# Mutating a minibinder against ArdC

A tryptophan, with its broad aromatic ring, is the landmark of this site on the antirestriction protein ArdC from Litorivivens. It sits on a strand, alongside aliphatic side chains and a helical stretch bearing acidic residues.

The target sequence, possibly a single domain: MIRHFVLLKWNQTLSEEQLTTFNAAYAALPEQVTSIRNIAHGPDKQFYPGNYDYVLMLDFDNKADLDDYVASPAHAELLEKVVGPFLEGWAIAQIEI

The starting binder, 82 residues long: SMSDREKAIKKGKEVVEKFKKGEISLEEFLRGVYEVARMAVLSKEEDAADIIEAVLEAIAELLGENDPIYKLFERQMLMAHL

Modelled complex:
Amino acid sequence: MIRHFVLLKWNQTLSEEQLTTFNAAYAALPEQVTSIRNIAHGPDKQFYPGNYDYVLMLDFDNKADLDDYVASPAHAELLEKVVGPFLEGWAIAQIEI
Amino acid sequence: SMSDREKAIKKGKEVVEKFKKGEISLEEFLRGVYEVARMAVLSKEEDAADIIEAVLEAIAELLGENDPIYKLFERQMLMAHL
């Protein structure tokens, strides 16, 4: 199984409405991309200085399924219309579990 | 007869040239760059990482690494994997 991590840094303080839209969009991904095995997402707890602002974790059976997600219309729309406009920086990683 | 790598490089250069000429908007540019990243990810000929590296090298050679259009291109290519 491949675990895909995404850490996001916002270019501005998100309103409650914007954050609710983000949370809903990520929560809807498994319905749009059926190869997603597990999902966890949400705003960082800010326990330590220097943390990112938002975290996403997705699990896939293999790399081909991760590639299909990355290439999917659902991902493209999320990136273009929901996440991209607010994004300052990011970090990503993949591990085998 | 063109490899997926060659197709991705050609598409990337085309998107850059059209944007520089004012033939496409910033939004159309970003979509075009995203499509180049999709071509790399969907390739069955080689790893996406190798195609992406080759595309970024080709566009850097065309524009220079400090060119604002190159920086936009690179950012969009890497964002495609979020």

The binder's helix 2 lies against the target from Asp67 to Glu80, while helix 4 and the chain's end meet the region around target Trp90. Every structure here, like every gain, loss or neutral effect, is a computational estimate rather than a measurement. Each mutant of the binder is made from the best design so far, called the template, and compared with it.

## R31K/L42K/A80M

On helix 2, Arg31 forms a salt bridge with target Glu80, and Leu42 rests against target Ala71. Ala80, on helix 4, grazes target Val70, His75 and Leu79. The modelled interaction gets weaker. Met80 reaches Val70, but both lysines make scant contact, and binder Tyr34 trades its hydrogen bonds to target Val70 and His75 for one to Ala76. The losses probably outweigh the added packing.

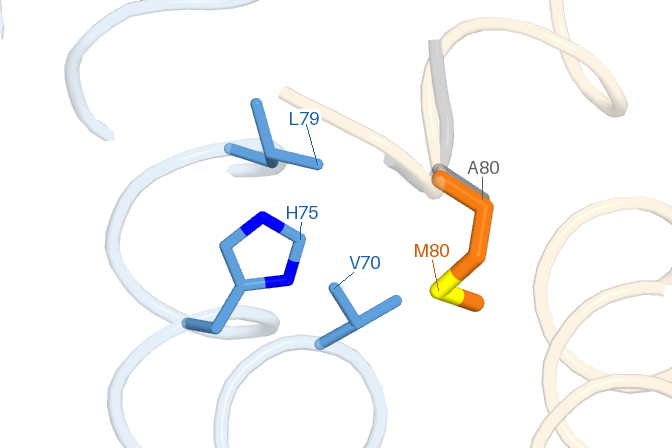
A80M beside target Val70, His75 and Leu79, with the old side chain gray, the new one orange and the target's residues blue. Each close-up shows one of several predicted models, with close polar atoms joined by dashes; the text counts only contacts that most of the models share.

## R75K/A80R

Arg75, on helix 4, lies against target Trp90 and hydrogen-bonds to the backbone of target Leu87 and Glu88; Ala80 makes only light contact. A large loss is predicted, and the binder cannot be placed reliably. Lysine may poorly replace arginine's branched hydrogen-bond donor, or Arg80 may crowd the interface.

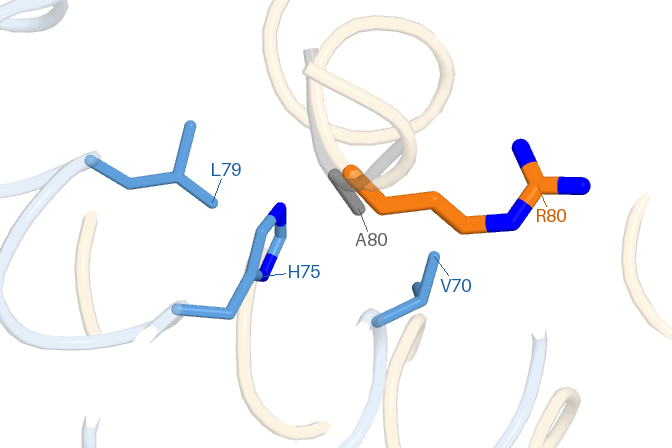
A80R near target Val70, His75 and Leu79.

## R38Y/L78V

Arg38, on helix 2, covers target Ala71 and hydrogen-bonds to its backbone, while Leu78, on helix 4, meets target Trp90. The pair is predicted to be deleterious. Both replacements keep their packing partners, but the Ala71 bond disappears, as do backbone bonds from binder His81 and Leu82 to target His4. These missing polar links may explain the loss.

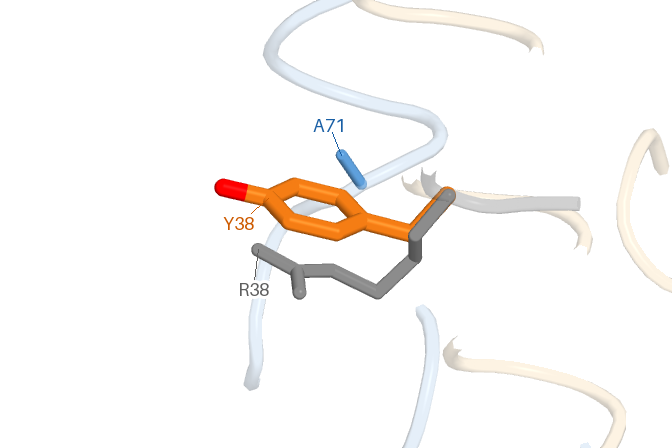
R38Y next to target Ala71.

## R38Q/V41A/L82Y

Arg38 holds target Ala71, and nearby Val41 contacts target Asp67 and Val70. The terminal Leu82 nestles among target Val6, Leu8, Leu79 and Trp90, its backbone bonded to His4. The modelled interaction gets much weaker, leaving no dependable arrangement. Tyrosine may fit that hydrophobic cluster badly, though shortening the helix 2 side chains could matter as much.

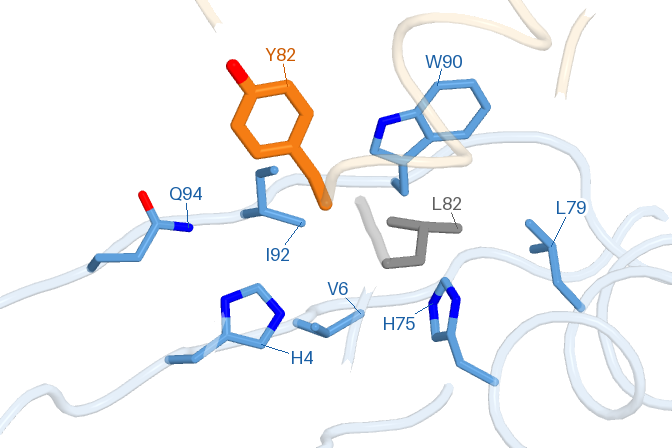
L82Y laid onto the template's pose, among target Val6, Leu79, Trp90 and Ile92.

## R75S/L82M

Arg75 and Leu82 both lean on target Trp90. Replacing them is predicted to be strongly deleterious, and the binder's position becomes uncertain. Serine is probably too short to reach the backbone that arginine held; methionine's effect cannot be separated out.

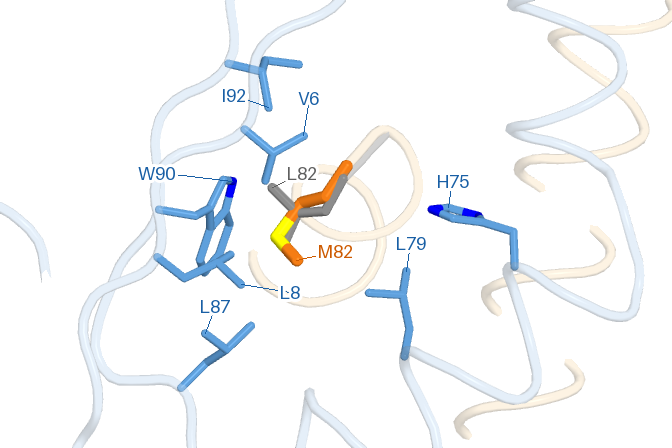
L82M among target Val6, Leu8, Leu79 and Trp90.

## R31Y/R75F/M79H

Arg31 pairs with target Glu80, Arg75 bonds to the target backbone, and Met79, on helix 4, lies across target Leu87 and Trp90. The result is a large predicted loss, with no trustworthy geometry. A plausible cause is that aromatic rings cannot reproduce the arginines' charge and hydrogen bonding.

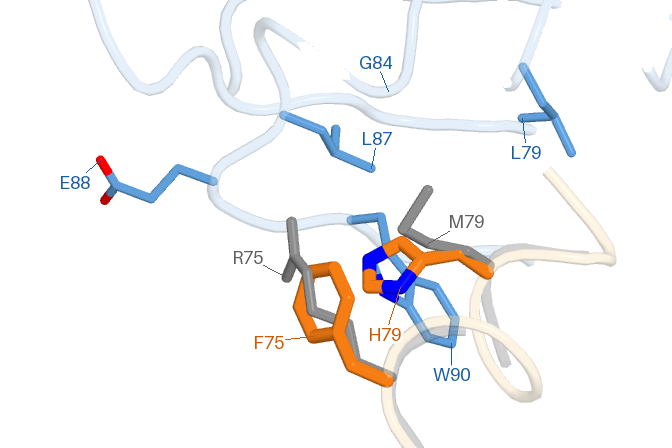
M79H and R75F near target Leu87, Glu88 and Trp90.

## I69T/L82I

Ile69, on helix 4, has no lasting contact with the target, whereas Leu82 occupies the hydrophobic cluster. The modelled interaction gets stronger, and this mutant replaces the starting design as the template. Ile82 keeps target Leu79 and Trp90 and adds Ile92, giving up Val6, Leu8 and the His4 bond. Thr69 stays off the interface, and these contacts do not reveal which mutation helps.

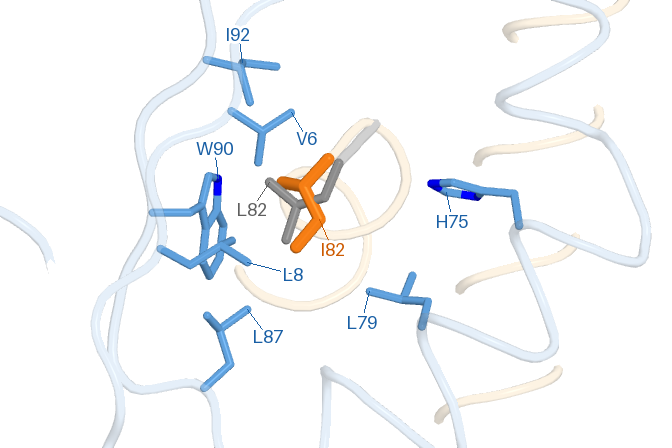
L82I among target Val6, Leu79, Trp90 and Ile92.

## H81L

His81 ends helix 4, and in the starting design its backbone bonds to target His4. This single mutation is predicted to be beneficial and joins the template. Leu81 only brushes target His4, Val70 and Ile92, while binder Tyr34 and Met79 lose packing against target Leu79. The contacts offer little explanation; leucine's greater preference for helices may contribute.

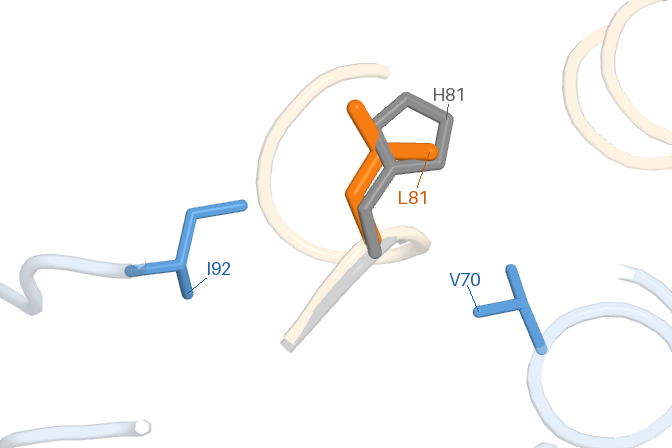
H81L beside target Val70 and Ile92.

## I82R

Ile82 sits against target Leu79, Trp90 and Ile92, its backbone now bonded to target His75. Arginine brings a large predicted loss, and no convincing placement emerges. Putting a charge among nonpolar side chains is probably costly, since it must shed water without gaining a partner.

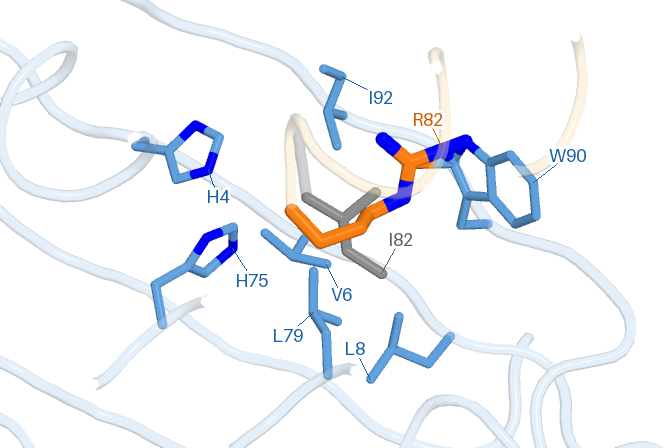
I82R among target Leu79, Trp90 and Ile92.

## I82L

The same Ile82, packed beside target Trp90, reverts to leucine. The change is predicted to be neutral, so the template keeps isoleucine. Leu82 contacts target Val6, Leu79 and Trp90 and recovers the His4 backbone bond. Either isomer seems to suit the cluster, which hints that I69T contributed to the earlier gain.

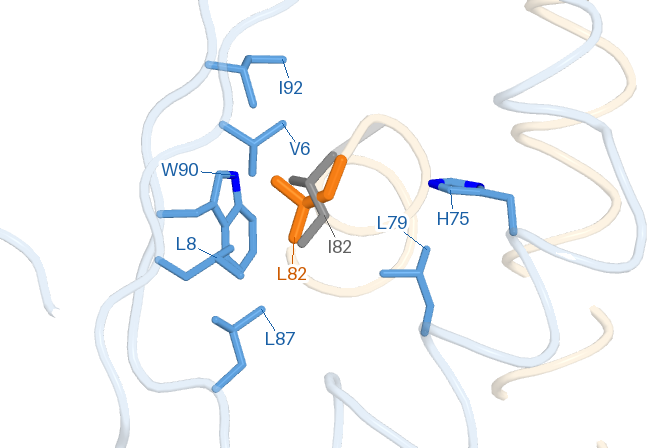
I82L near target Val6, Leu79 and Trp90.

## Y34F/R75K

Tyr34, on helix 2, rests on target Ala76 and hydrogen-bonds to target His75 and the Val70 backbone. Arg75 holds the backbone of target Leu87 and Glu88. The modelled interaction weakens. Phe34 packs against target Ala76 and Leu79, and Lys75 against target Trp90, but their hydrogen bonds are gone, suggesting that packing alone is a poor substitute.

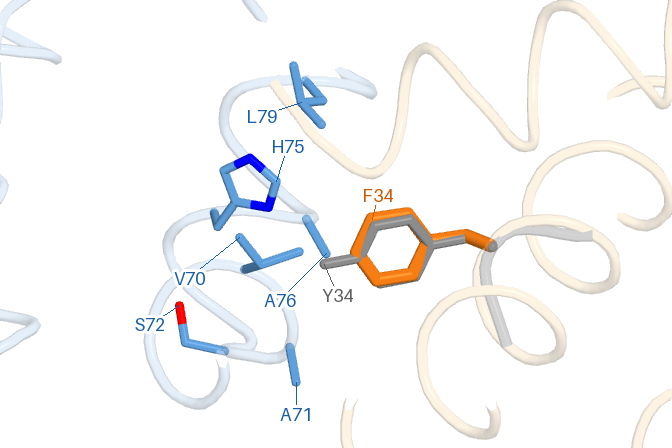
Y34F beside target Val70, His75, Ala76 and Leu79.

## R31Q/L81I

Arg31 bridges to target Glu80, though close to the like charge of target Lys81; binder Leu81 skims target His4, Val70 and Ile92. A loss is predicted. Ile81 settles against Val70, but Gln31 hardly reaches Glu80, and binder Tyr34 loses its bond to target His75. Removing the charge pair is a likely contributor.

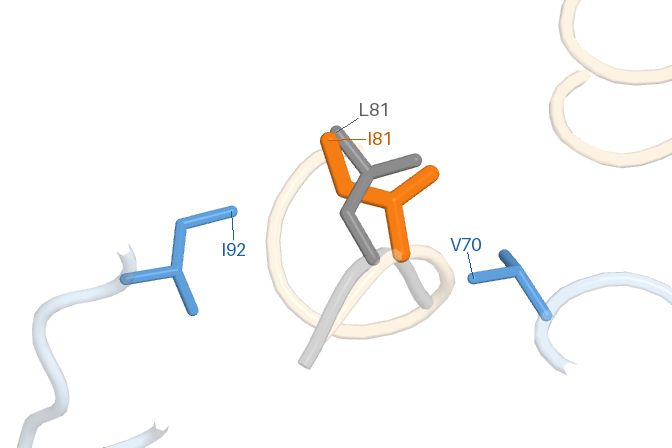
L81I next to target Val70 and Ile92.

## R31K/Y34S/M79R

Arg31 and Tyr34 supply polar links to the target's helical stretch, and Met79 covers target Leu87 and Trp90. This combination is predicted to be deleterious. Arg79 retains that packing and adds target Leu79, but Lys31 forms no salt bridge and Ser34 has no stable contact, so the trouble probably lies on helix 2.

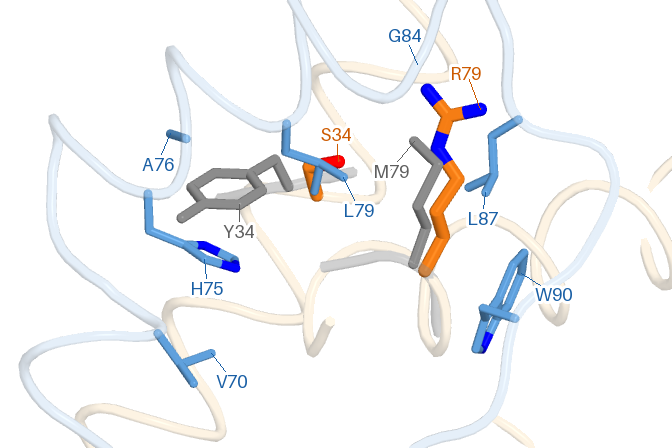
M79R and Y34S with target His75, Ala76, Leu87 and Trp90.

## Y34E/L78I

Tyr34 bonds to target Val70 and His75, while Leu78 now just grazes target Trp90. The modelled interaction becomes far weaker. Ile78 packs against Trp90, but Glu34 lands beside target Glu80, and binder Arg38 and Arg75 lose their bonds to target Ala71 and Glu88, respectively. Repulsion between the glutamates may compound the removal of tyrosine.

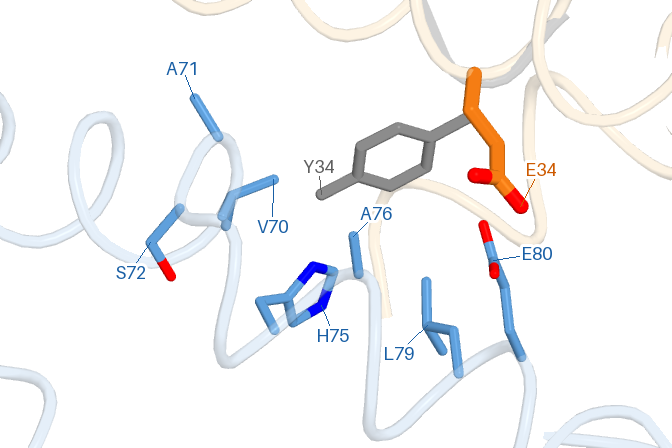
Y34E near target Val70, His75 and Glu80.

## Y34M/A80I

Tyr34 hydrogen-bonds to target Val70 and His75, both of which Ala80 lightly touches. The outcome is a predicted loss. Ile80 gains packing on Val70 and binder Leu81 a backbone bond to target His4, yet Met34 merely brushes target Leu79. These additions apparently cannot repay the missing ring and hydroxyl.

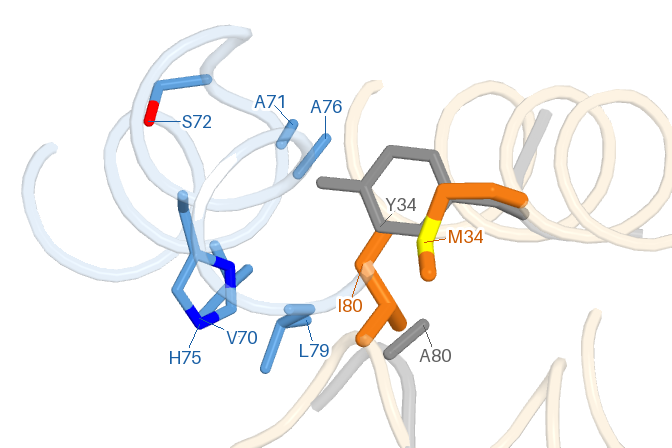
Y34M and A80I beside target Val70, His75 and Leu79.

## R38I/L78I

Arg38 bonds to the backbone of target Ala71, and Leu78 sits at the fringe of target Trp90. With both changed, the modelled interaction gets weaker. Ile38 meets target Val70 and Ala71, and Ile78 meets Trp90. As with tyrosine at position 38, the lost hydrogen bond may be the cost.

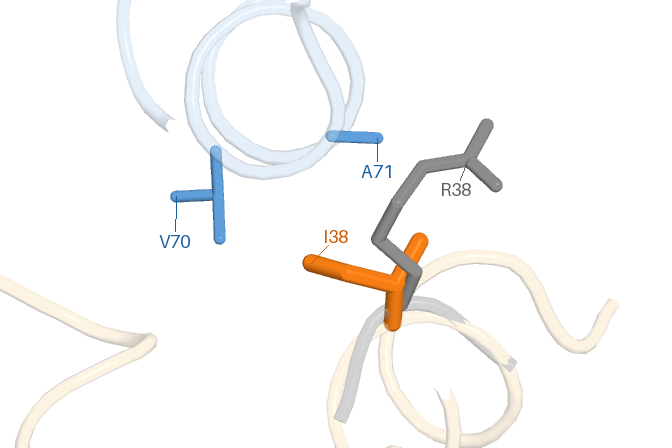
R38I next to target Val70 and Ala71.

## V41A/L78W/M79Q

Val41 contacts target Asp67 and Val70, Leu78 skims target Trp90, and Met79 spans target Leu87 and Trp90. The mutant is predicted to be strongly deleterious, and its docking is unresolved. Reduced hydrophobic contact at positions 41 and 79, or crowding by the new tryptophan, could be responsible.

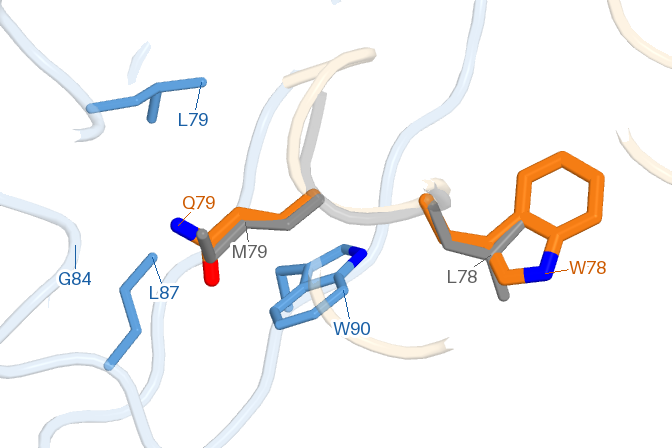
M79Q and L78W near target Leu87 and Trp90.

## K10E/E17S/M77L

Lys10 and Glu17 lie on helix 1 and Met77 on helix 4, none in sustained contact with the target. A gain is predicted, and all three mutations enter the template. The new residues also stay off the interface, so contacts do not explain the result. An effect on the binder's own fold is possible.

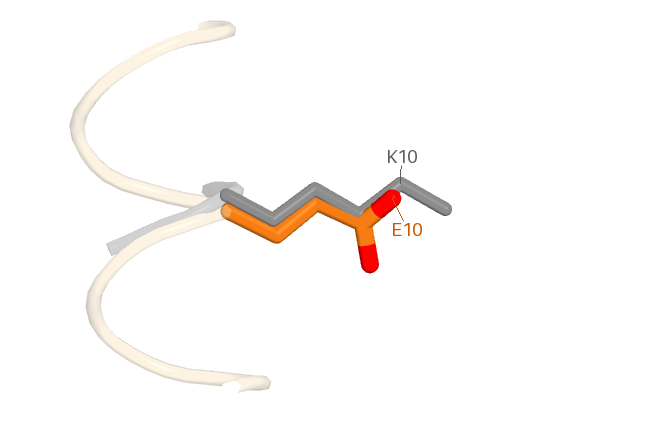
K10E, with no target residue close enough to draw.

## E27D/A80K

Glu27, on helix 2, sits near the like charge of target Glu80, and Ala80 grazes target Val70, His75 and Leu79. The pair is predicted to be deleterious. Both positions keep similar contacts, but binder Arg31 loses its salt bridge, and Tyr34 shifts from target Val70 and His75 to Ala71. The mutations may therefore act by disturbing their neighbours.

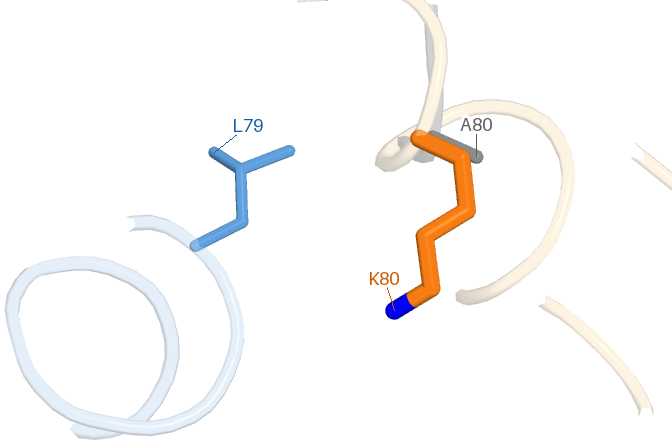
A80K beside target Leu79.

## K10E/E17S/I69T/M77L/H81L/L82I

The best design carries these six mutations, and its modelled interaction is far stronger than the starting binder's, with a confidently predicted interface.

Its sequence: SMSDREKAIEKGKEVVSKFKKGEISLEEFLRGVYEVARMAVLSKEEDAADIIEAVLEAIAELLGENDPTYKLFERQLLMALI

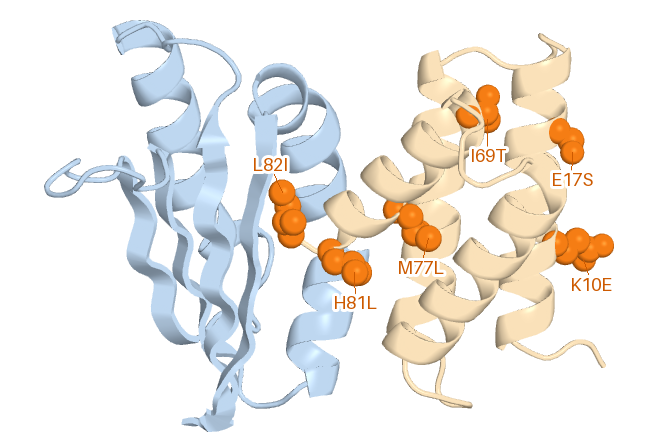
The final complex, with the target pale blue, the binder pale orange and side chains that differ from the start as orange spheres.

## What this target wants from a binder

Along the target's helical stretch, the predictions favor precise polar contacts: binder Arg31 paired with target Glu80, Tyr34 bonded to target His75 and nearby backbone, and Arg38 bonded to the backbone of target Ala71. Binder Val41 and Leu42 add aliphatic packing.

Around target Trp90, they favor binder Arg75, which combines packing with hydrogen bonds to the target backbone, a long side chain such as Met79, and isoleucine or leucine at position 82. Leucine is preferred to histidine at 81, and changes away from the interface can also bring predicted gains.

The predictions disfavor arginine at binder position 82, an acid at 34, larger residues in place of Ala80, and exchanging the interface arginines or tyrosine for side chains that only pack. Of these cautions, only the first rests on a single mutation; the rest are inferred from combinations.